The target is a MalT-like TPR region domain-containing protein from an unclassified Mesorhizobium.

Target sequence: MQRFSVLHGLCASSYFAGKMEDAFALARQIVEFADRQVDPTFKLVAYRLLGTTQVLTGRSREALESLQSAERYRDPDR

Starting nanobody, numbered sequentially along the chain, as is the target: QVQLVESGGGSVQAGGSLRLSCAASGNTYLILDVGWFRQAPGKEREGVAALVVPFDVTYYADSVKGRFTVSLDNAKNTVYLQMNSLKPEDTALYYCAATTKLQLGNFLDPGEYDYWGQGTQVTVSA

This is the structural model for those sequences.
């Protein structure tokens, strides 16, 4: 939980600074963390951030896969 | 590629509340920012509120801060503008707008937005 929040904050900071390759690298770390967690809630946020930063860094094929993965973790009751 | 449809406008007395909706369709996963804008007769279009979708970060014009709240319902692909404590000065045609291009500031600048809804009228009587 605490590590996820730190990585998420650093990713946001890089995004708003226009440092998209840094934001992408952080999104990858967020996914690595989320994949090791039992709670799937982390995976929705992680794969969405990965997909977004992949679009912004020109990785369009990979972005589609990441955003599709994020959709699999969406809570339909939310 | 992105379509936006506003709803929820109407007439209300000063002090009242309204909630506007902006339903998005098409390639909505590409949307980075959503903004609410308004234009009163004889005035320039102005930014009211904005949402940076990936991080759920919000911005507000000073004239509406504390009274208006923007929010997102991911399941419905719908952005809301909750307008409380309405004043006659809030009377305007309200637009929802979106962009798929990165912007790093000026989230309330209508020139930064590529996709626009048709507008919904809000009228606040004294």

Every structure and binding outcome here comes from computation, and none has been measured.

## Variant 1: Q103S

Q103S, in CDR3, would impair recognition of the target. True?

Result: Not true; predicted recognition stays steady. Neither glutamine nor the shorter serine makes a stable target contact here, so there seems little to lose. The starting design remains the reference, the best design so far.

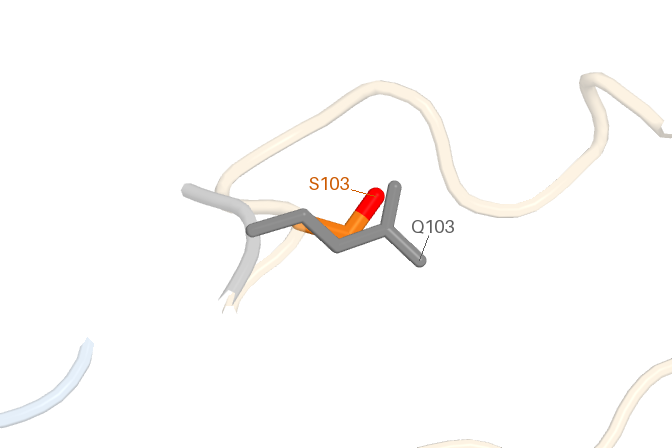
Q103S, with no target residue close enough to draw; close-ups show old side chains in gray, new ones in orange and target residues in blue. Dashes in these pictures mark polar contacts in a single prediction; the text counts only contacts that most of the models share.

## Variant 2: D33V

Any binding penalty from D33V in CDR1?

Result: None; it's a predicted bonus. Neither side chain holds a target contact, but the interface shifts. Binder Y29 gains packing on target Q68, binder V53 meets target R48, and the backbone of binder P54 hydrogen-bonds to target H8. Meanwhile, binder V52 leaves target F16, and binder L102 loses packing on target Y15 and M20. Removing the charge may help indirectly, by changing how the loops sit. D33V joins the reference.

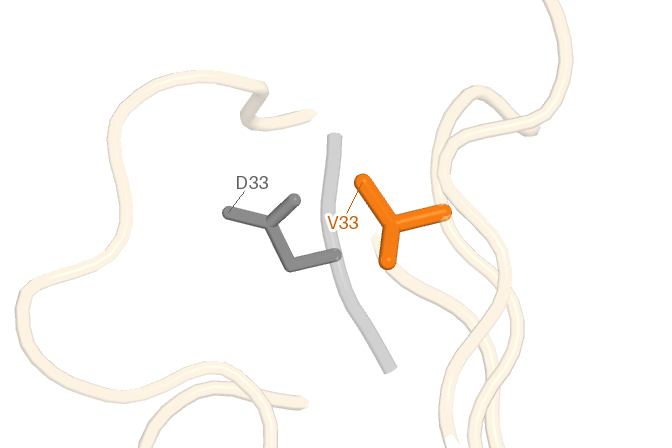
D33V, with no target residue near enough to show.

## Variant 3: V33T and L104Q

Do V33T in CDR1 and L104Q in CDR3 weaken the interaction between binder and target?

Result: Yes, they weaken the modelled interaction. Both add polarity at positions without stable target contacts. The packing lost in the previous variant returns, while binder Y29, V53 and F55 lose target Q68, R48 and T52, respectively. This resembles a partial slide back to the starting pose, though either replacement could be responsible. Neither is kept.

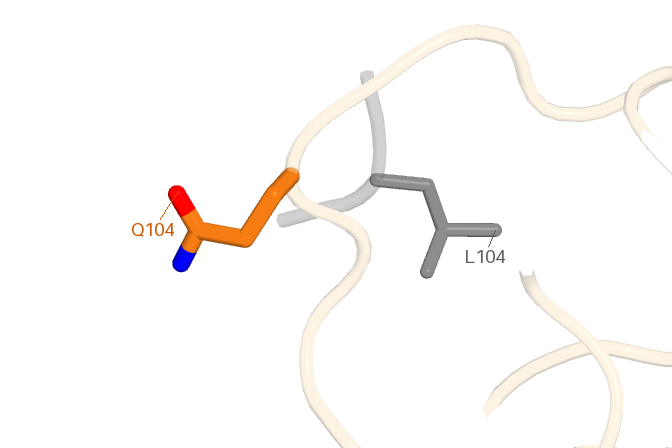
L104Q, with the old binder laid onto the new pose and no target residue in range.

## Variant 4: V53I and L102I

V53I in CDR2 and L102I in CDR3 would impair recognition. True?

Result: Not true; recognition is predicted to improve. Binder I53 packs on target R48 as valine did, with an extra carbon to offer arginine's long stem. Binder I102 keeps leucine's backbone hydrogen bond to target Y15 and its packing on target T52 and L56, and now packs on Y15 too. Either may improve the fit, and both enter the reference.

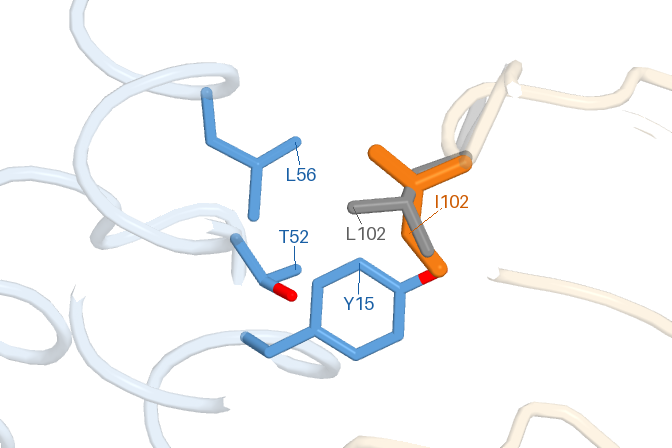
L102I beside target Y15, T52 and L56.

## Variant 5: V57I and G105R

Any binding penalty from V57I in CDR2 and G105R in CDR3?

Result: None; the prediction is a bonus. Binder position 57 trades packing on target F16 for packing on Y15, an aromatic ring well suited to a hydrophobic partner. R105, like the glycine before it, has no lasting target contact, although it could restrict the loop's flexibility. Their contributions cannot be separated, and both are carried forward.

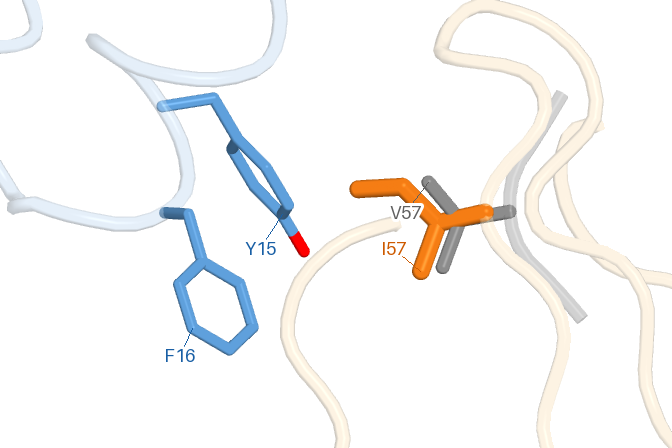
V57I with target Y15 and F16.

## Variant 6: L104R

Does L104R, in CDR3, weaken the interaction?

Result: Yes, it greatly weakens the predicted interaction. Leucine has no stable contact in the reference, whereas arginine packs on target Y15. However, binder I102 loses its backbone hydrogen bond to Y15, and binder Q103 loses packing on target L56. The new contact seems to disturb its neighbors, and leucine may help shape the loop. L104 stays.

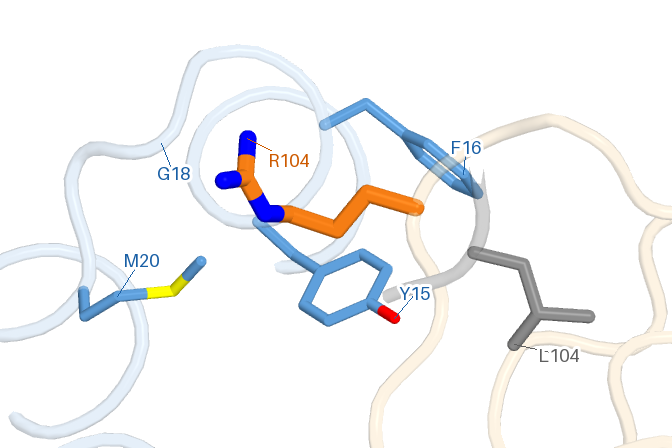
L104R near target Y15, F16, G18 and M20, with the old binder laid onto the new pose.

## Variant 7: I102K

I102K, in CDR3, would impair recognition. True?

Result: True, modelled recognition is impaired. Lysine packs on target V55 and L56, but gives up isoleucine's packing on target T52 and backbone hydrogen bond to Y15. Binder Y29 and Q103 also lose target E71 and L56, respectively. A flexible, charged side chain probably suits this largely hydrophobic patch poorly. The reference keeps I102.

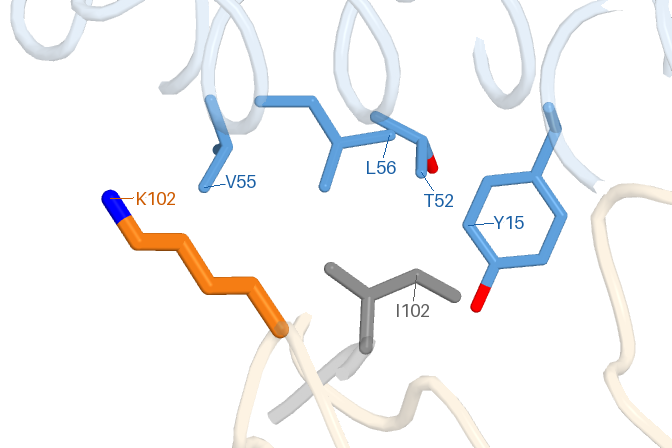
I102K among target Y15, T52, V55 and L56.

## Variant 8: P54F

Any binding penalty from P54F in CDR2?

Result: Yes, a large predicted penalty. Binder P54 packs on target R48 and T52 and hydrogen-bonds through its backbone to target H8. With phenylalanine, the binder cannot be placed with confidence. Losing proline's backbone constraint may unsettle the loop, and the bulkier ring may not fit. Proline stays.

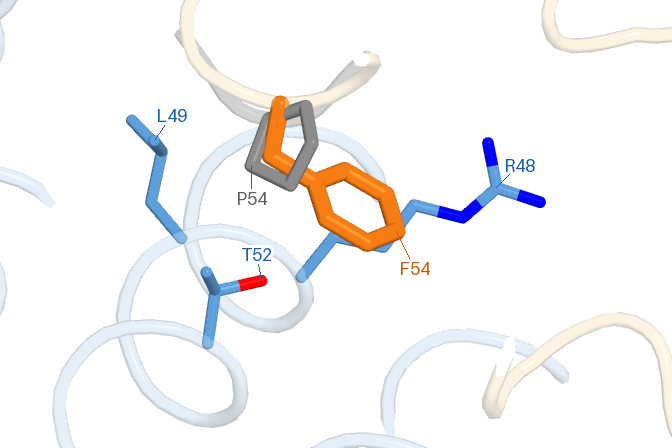
P54F alongside target R48, L49 and T52.

## Variant 9: I102L and F107L

Do I102L and F107L, both in CDR3, weaken the interaction?

Result: Yes, the computed interaction weakens. Binder L102 retains the backbone hydrogen bond to target Y15 and the packing on target T52 and L56. Binder F107 only grazes Y15, and leucine loses even that. These small contact changes do not clearly explain the decline or point to one replacement. Both are dropped.

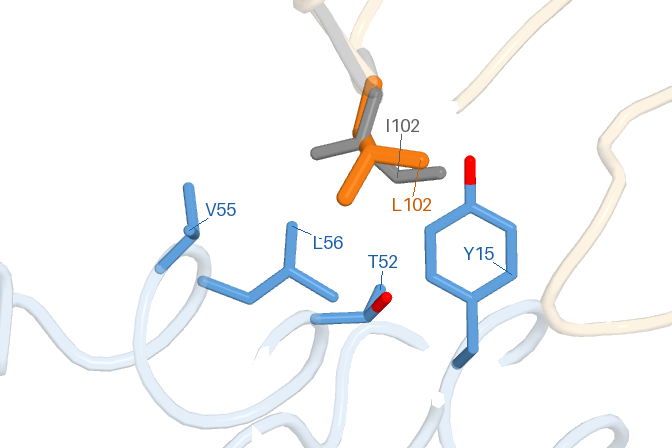
I102L next to target Y15, T52, V55 and L56.

## Variant 10: I53S

I53S, in CDR2, would impair recognition. True?

Result: True, recognition is expected to suffer. Isoleucine packs on target R48, but serine hardly reaches it. R48 gains backbone hydrogen bonds with binder Y29 and I31, and Y29 picks up target L64. However, binder framework residue N74 loses its hydrogen bond to R48 and its packing on target L44. A larger hydrophobic side chain may hold the arginine in a more useful position. I53 is retained.

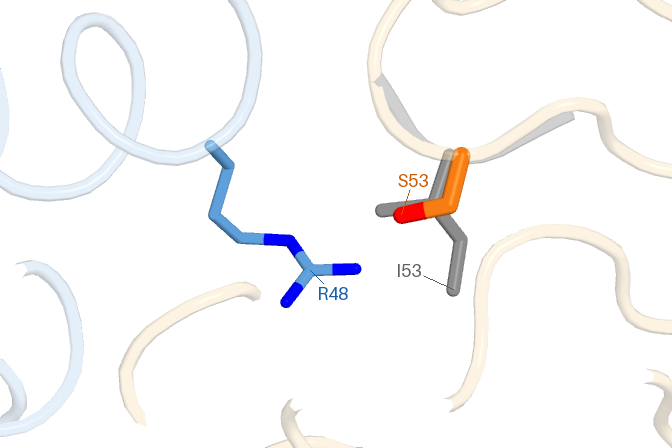
I53S beside target R48.

## Variant 11: F55D

Any binding penalty from F55D in CDR2?

Result: Yes, a severe penalty in the prediction. Binder F55 nestles among target C11, A12, Y15, L49, T52, T53 and L56, and with aspartate no reliable pose emerges. Burying a small, charged group in this mostly nonpolar pocket would leave space unfilled and strip water from the charge. The reference is unchanged.

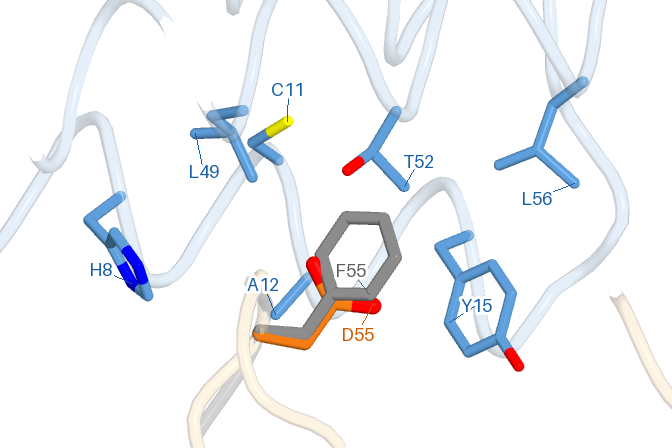
F55D laid onto the earlier design's pose, with target H8, C11, A12, Y15, L49, T52 and L56.

## Variant 12: P54V

Does P54V, in CDR2, weaken the interaction?

Result: Yes, the predicted interaction weakens sharply. Valine keeps proline's contacts with target H8, R48 and T52 and even adds L49. Next door, though, binder F55 loses target T52 and L56. Together with P54F, this suggests that proline shapes the loop so that F55 sits properly in its pocket. P54 stays.

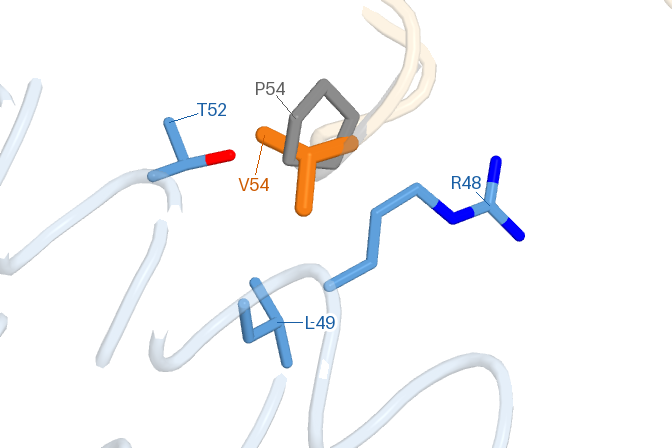
P54V with target R48, L49 and T52.

## Variant 13: L32F

L32F, in CDR1, would impair recognition. True?

Result: Not true; modelled recognition improves. Leucine only brushes target T52 and L67, whereas phenylalanine packs on both. Binder I102 also gains packing on target V55. The larger, flat ring appears to fill a gap against the target's helices, and L32F becomes part of the reference.

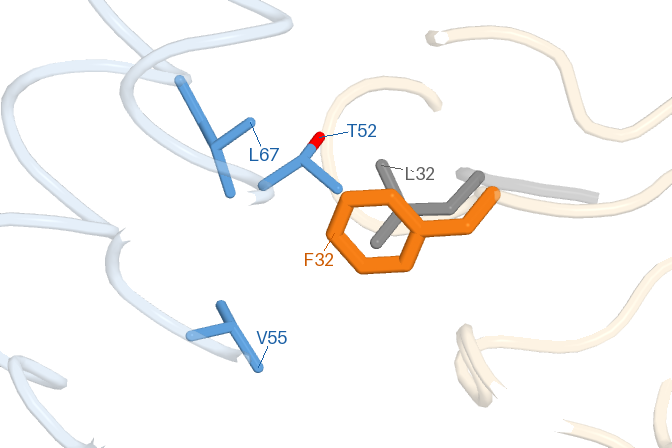
L32F near target T52, V55 and L67.

## Variant 14: I102P

Any binding penalty from I102P in CDR3?

Result: None is predicted, and no bonus either. Proline preserves the backbone hydrogen bond to target Y15 and the packing on target V55 and L56. It loses isoleucine's packing on target Y15 and T52, while binder V52 picks up Y15. Unlike lysine, this compact, nonpolar residue seems compatible with the site. With no clear gain, I102 remains.

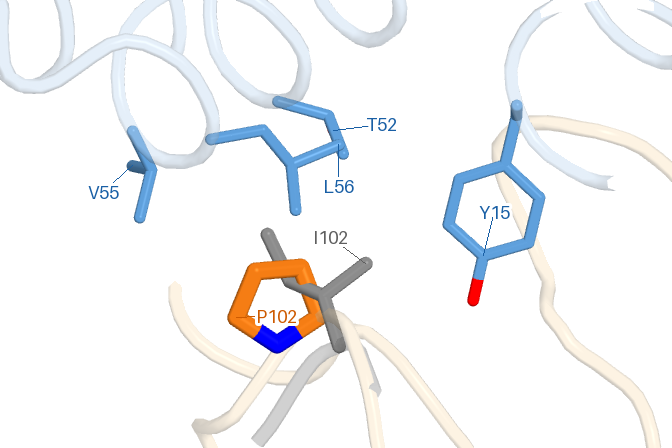
I102P beside target Y15, T52, V55 and L56.

## Variant 15: F32W and F107Y

Do F32W in CDR1 and F107Y in CDR3 weaken the interaction?

Result: Yes, they weaken the modelled interaction substantially. Tryptophan keeps target T52 and L67 and adds V55, while binder Y107 skims target Y15 just as phenylalanine does. Binder Q103 gains Y15, but binder Y29, P54 and A75 lose target Q68, R48 and P76, respectively. Extra bulk may shift the binder, though this pair cannot show which replacement is responsible. Neither is adopted.

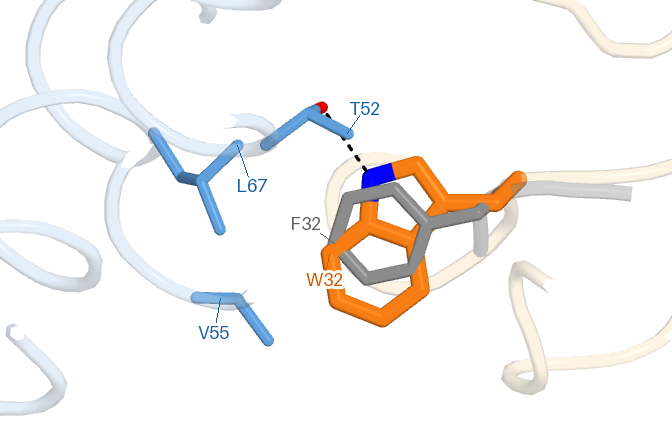
F32W with target T52, V55 and L67.

## Variant 16: F32Y and D56N

F32Y in CDR1 and D56N in CDR2 would impair recognition. True?

Result: True, predicted recognition is impaired. Binder Y32 keeps target T52 but loses L67, perhaps because its hydroxyl is unwelcome beside a hydrophobic leucine. Binder position 56 makes only glancing contact with target H8 before and after, although its lost charge could matter too. The reference keeps F32 and D56.

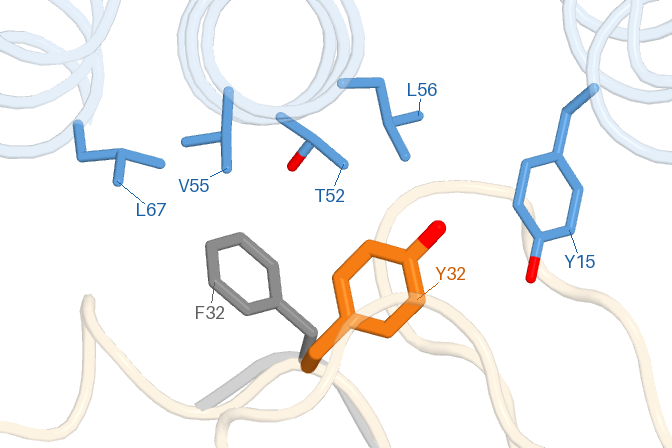
F32Y among target Y15, T52, V55, L56 and L67.

## Variant 17: T28Y and I102M

Any binding penalty from T28Y in CDR1 and I102M in CDR3?

Result: Yes, a computed penalty. Threonine only grazes target E71 and R74, while tyrosine packs on E71 and hydrogen-bonds to it. Methionine keeps isoleucine's contacts except the packing on target Y15, which binder F32 now reaches. However, binder Y29 and F32 both lose target L67, and binder P54 loses target R48. The new hydrogen bond apparently cannot offset these losses, and both replacements are discarded.

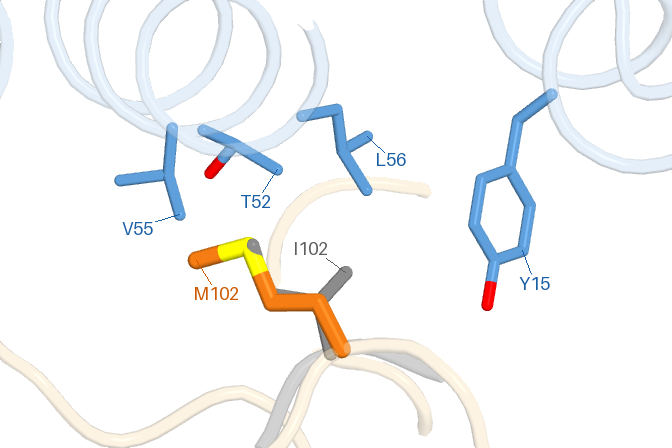
I102M near target Y15, T52, V55 and L56.

## Variant 18: F55I and I57T

Do F55I and I57T, both in CDR2, weaken the interaction?

Result: Yes, the predicted interaction is far weaker. Of phenylalanine's partners, binder I55 keeps only target A12 and Y15, and it adds F16. Binder position 57 also moves from Y15 to F16. Binder Q103 gains Y15, but I102 loses its backbone hydrogen bond there. Hydrophobicity alone may be insufficient to fill the pocket, though I57T could share the blame. The reference stands.

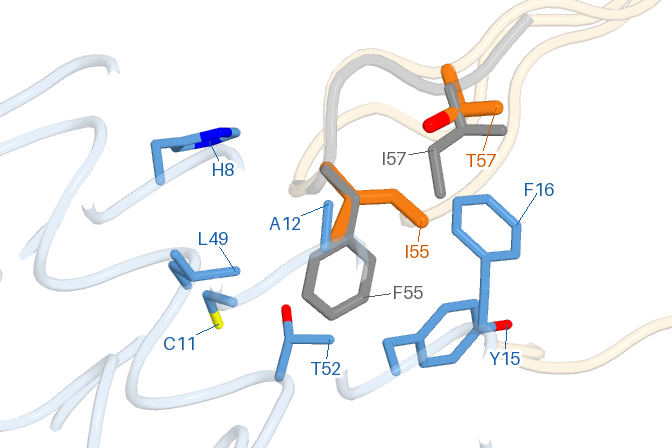
F55I and I57T with target H8, C11, A12, Y15, F16, L49 and T52.

## Variant 19: F32W

F32W on its own would impair recognition. True?

Result: True, recognition is predicted to decline. Tryptophan trades target T52 and L67 for V55, and binder P54 loses target R48, as it does in variant 15. The double ring is probably too large for this spot. The drop is milder than with F107Y alongside, suggesting that the tyrosine adds a cost in that pairing. F32 stays.

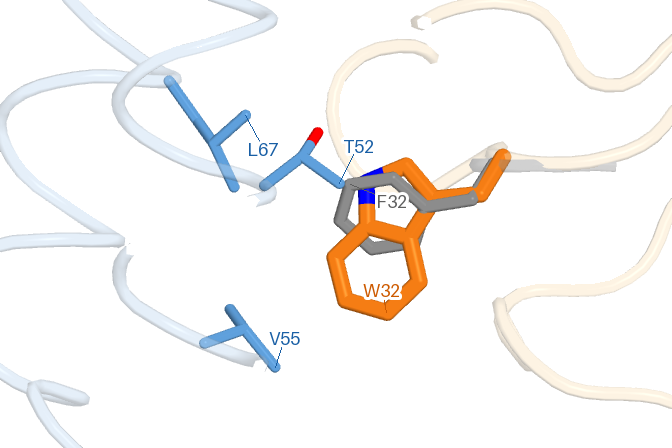
F32W alone, beside target T52, V55 and L67.

## The final design

The best design overall is variant 13, which carries L32F, D33V, V53I, V57I, L102I and G105R. It is predicted to bind far better than the starting nanobody, with a confidently modelled interface.

Final sequence: QVQLVESGGGSVQAGGSLRLSCAASGNTYLIFVVGWFRQAPGKEREGVAALVIPFDITYYADSVKGRFTVSLDNAKNTVYLQMNSLKPEDTALYYCAATTKIQLRNFLDPGEYDYWGQGTQVTVSA

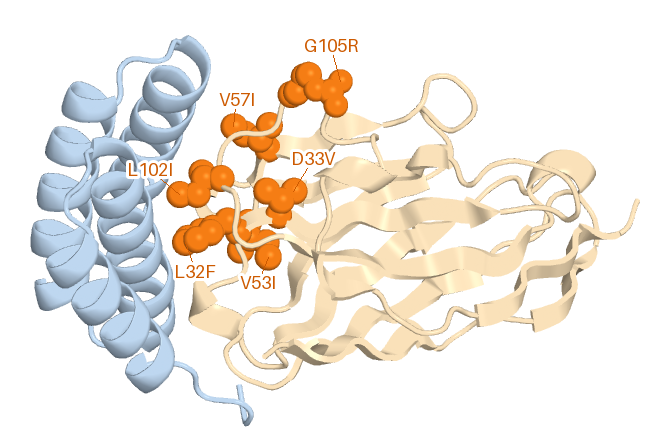
The final complex, with the target in pale blue, the binder in pale orange and side chains that differ from the start as orange spheres.

## What this target wants

The predictions favor a well-fitted hydrophobic surface against the target's helices. At its center, binder F55 fills the pocket formed by target C11, A12, Y15, L49, T52, T53 and L56. Binder P54 appears to position that ring while hydrogen-bonding through its backbone to target H8. Every variant that changes either residue fares far worse.

Around this core, the predictions favor phenylalanine at binder position 32, against target T52 and L67, and isoleucines at 53 and 57, against target R48 and Y15. Binder position 102 suits a compact nonpolar residue, isoleucine or proline, that preserves the backbone hydrogen bond to target Y15. Valine at binder position 33 and leucine at 104 seem to help indirectly. At the rim, binder Y29 covers target L67 and Q68, binder Q103 meets target L56, and framework residues N74, A75 and N77 together engage target L44, R48, R74 and P76.

The predictions disfavor charge at binder positions 55, 102 and 104, serine at 53, tryptophan at 32 and the loss of proline at 54. They also caution against chasing new contacts, since several variants gain one while loosening the packing nearby.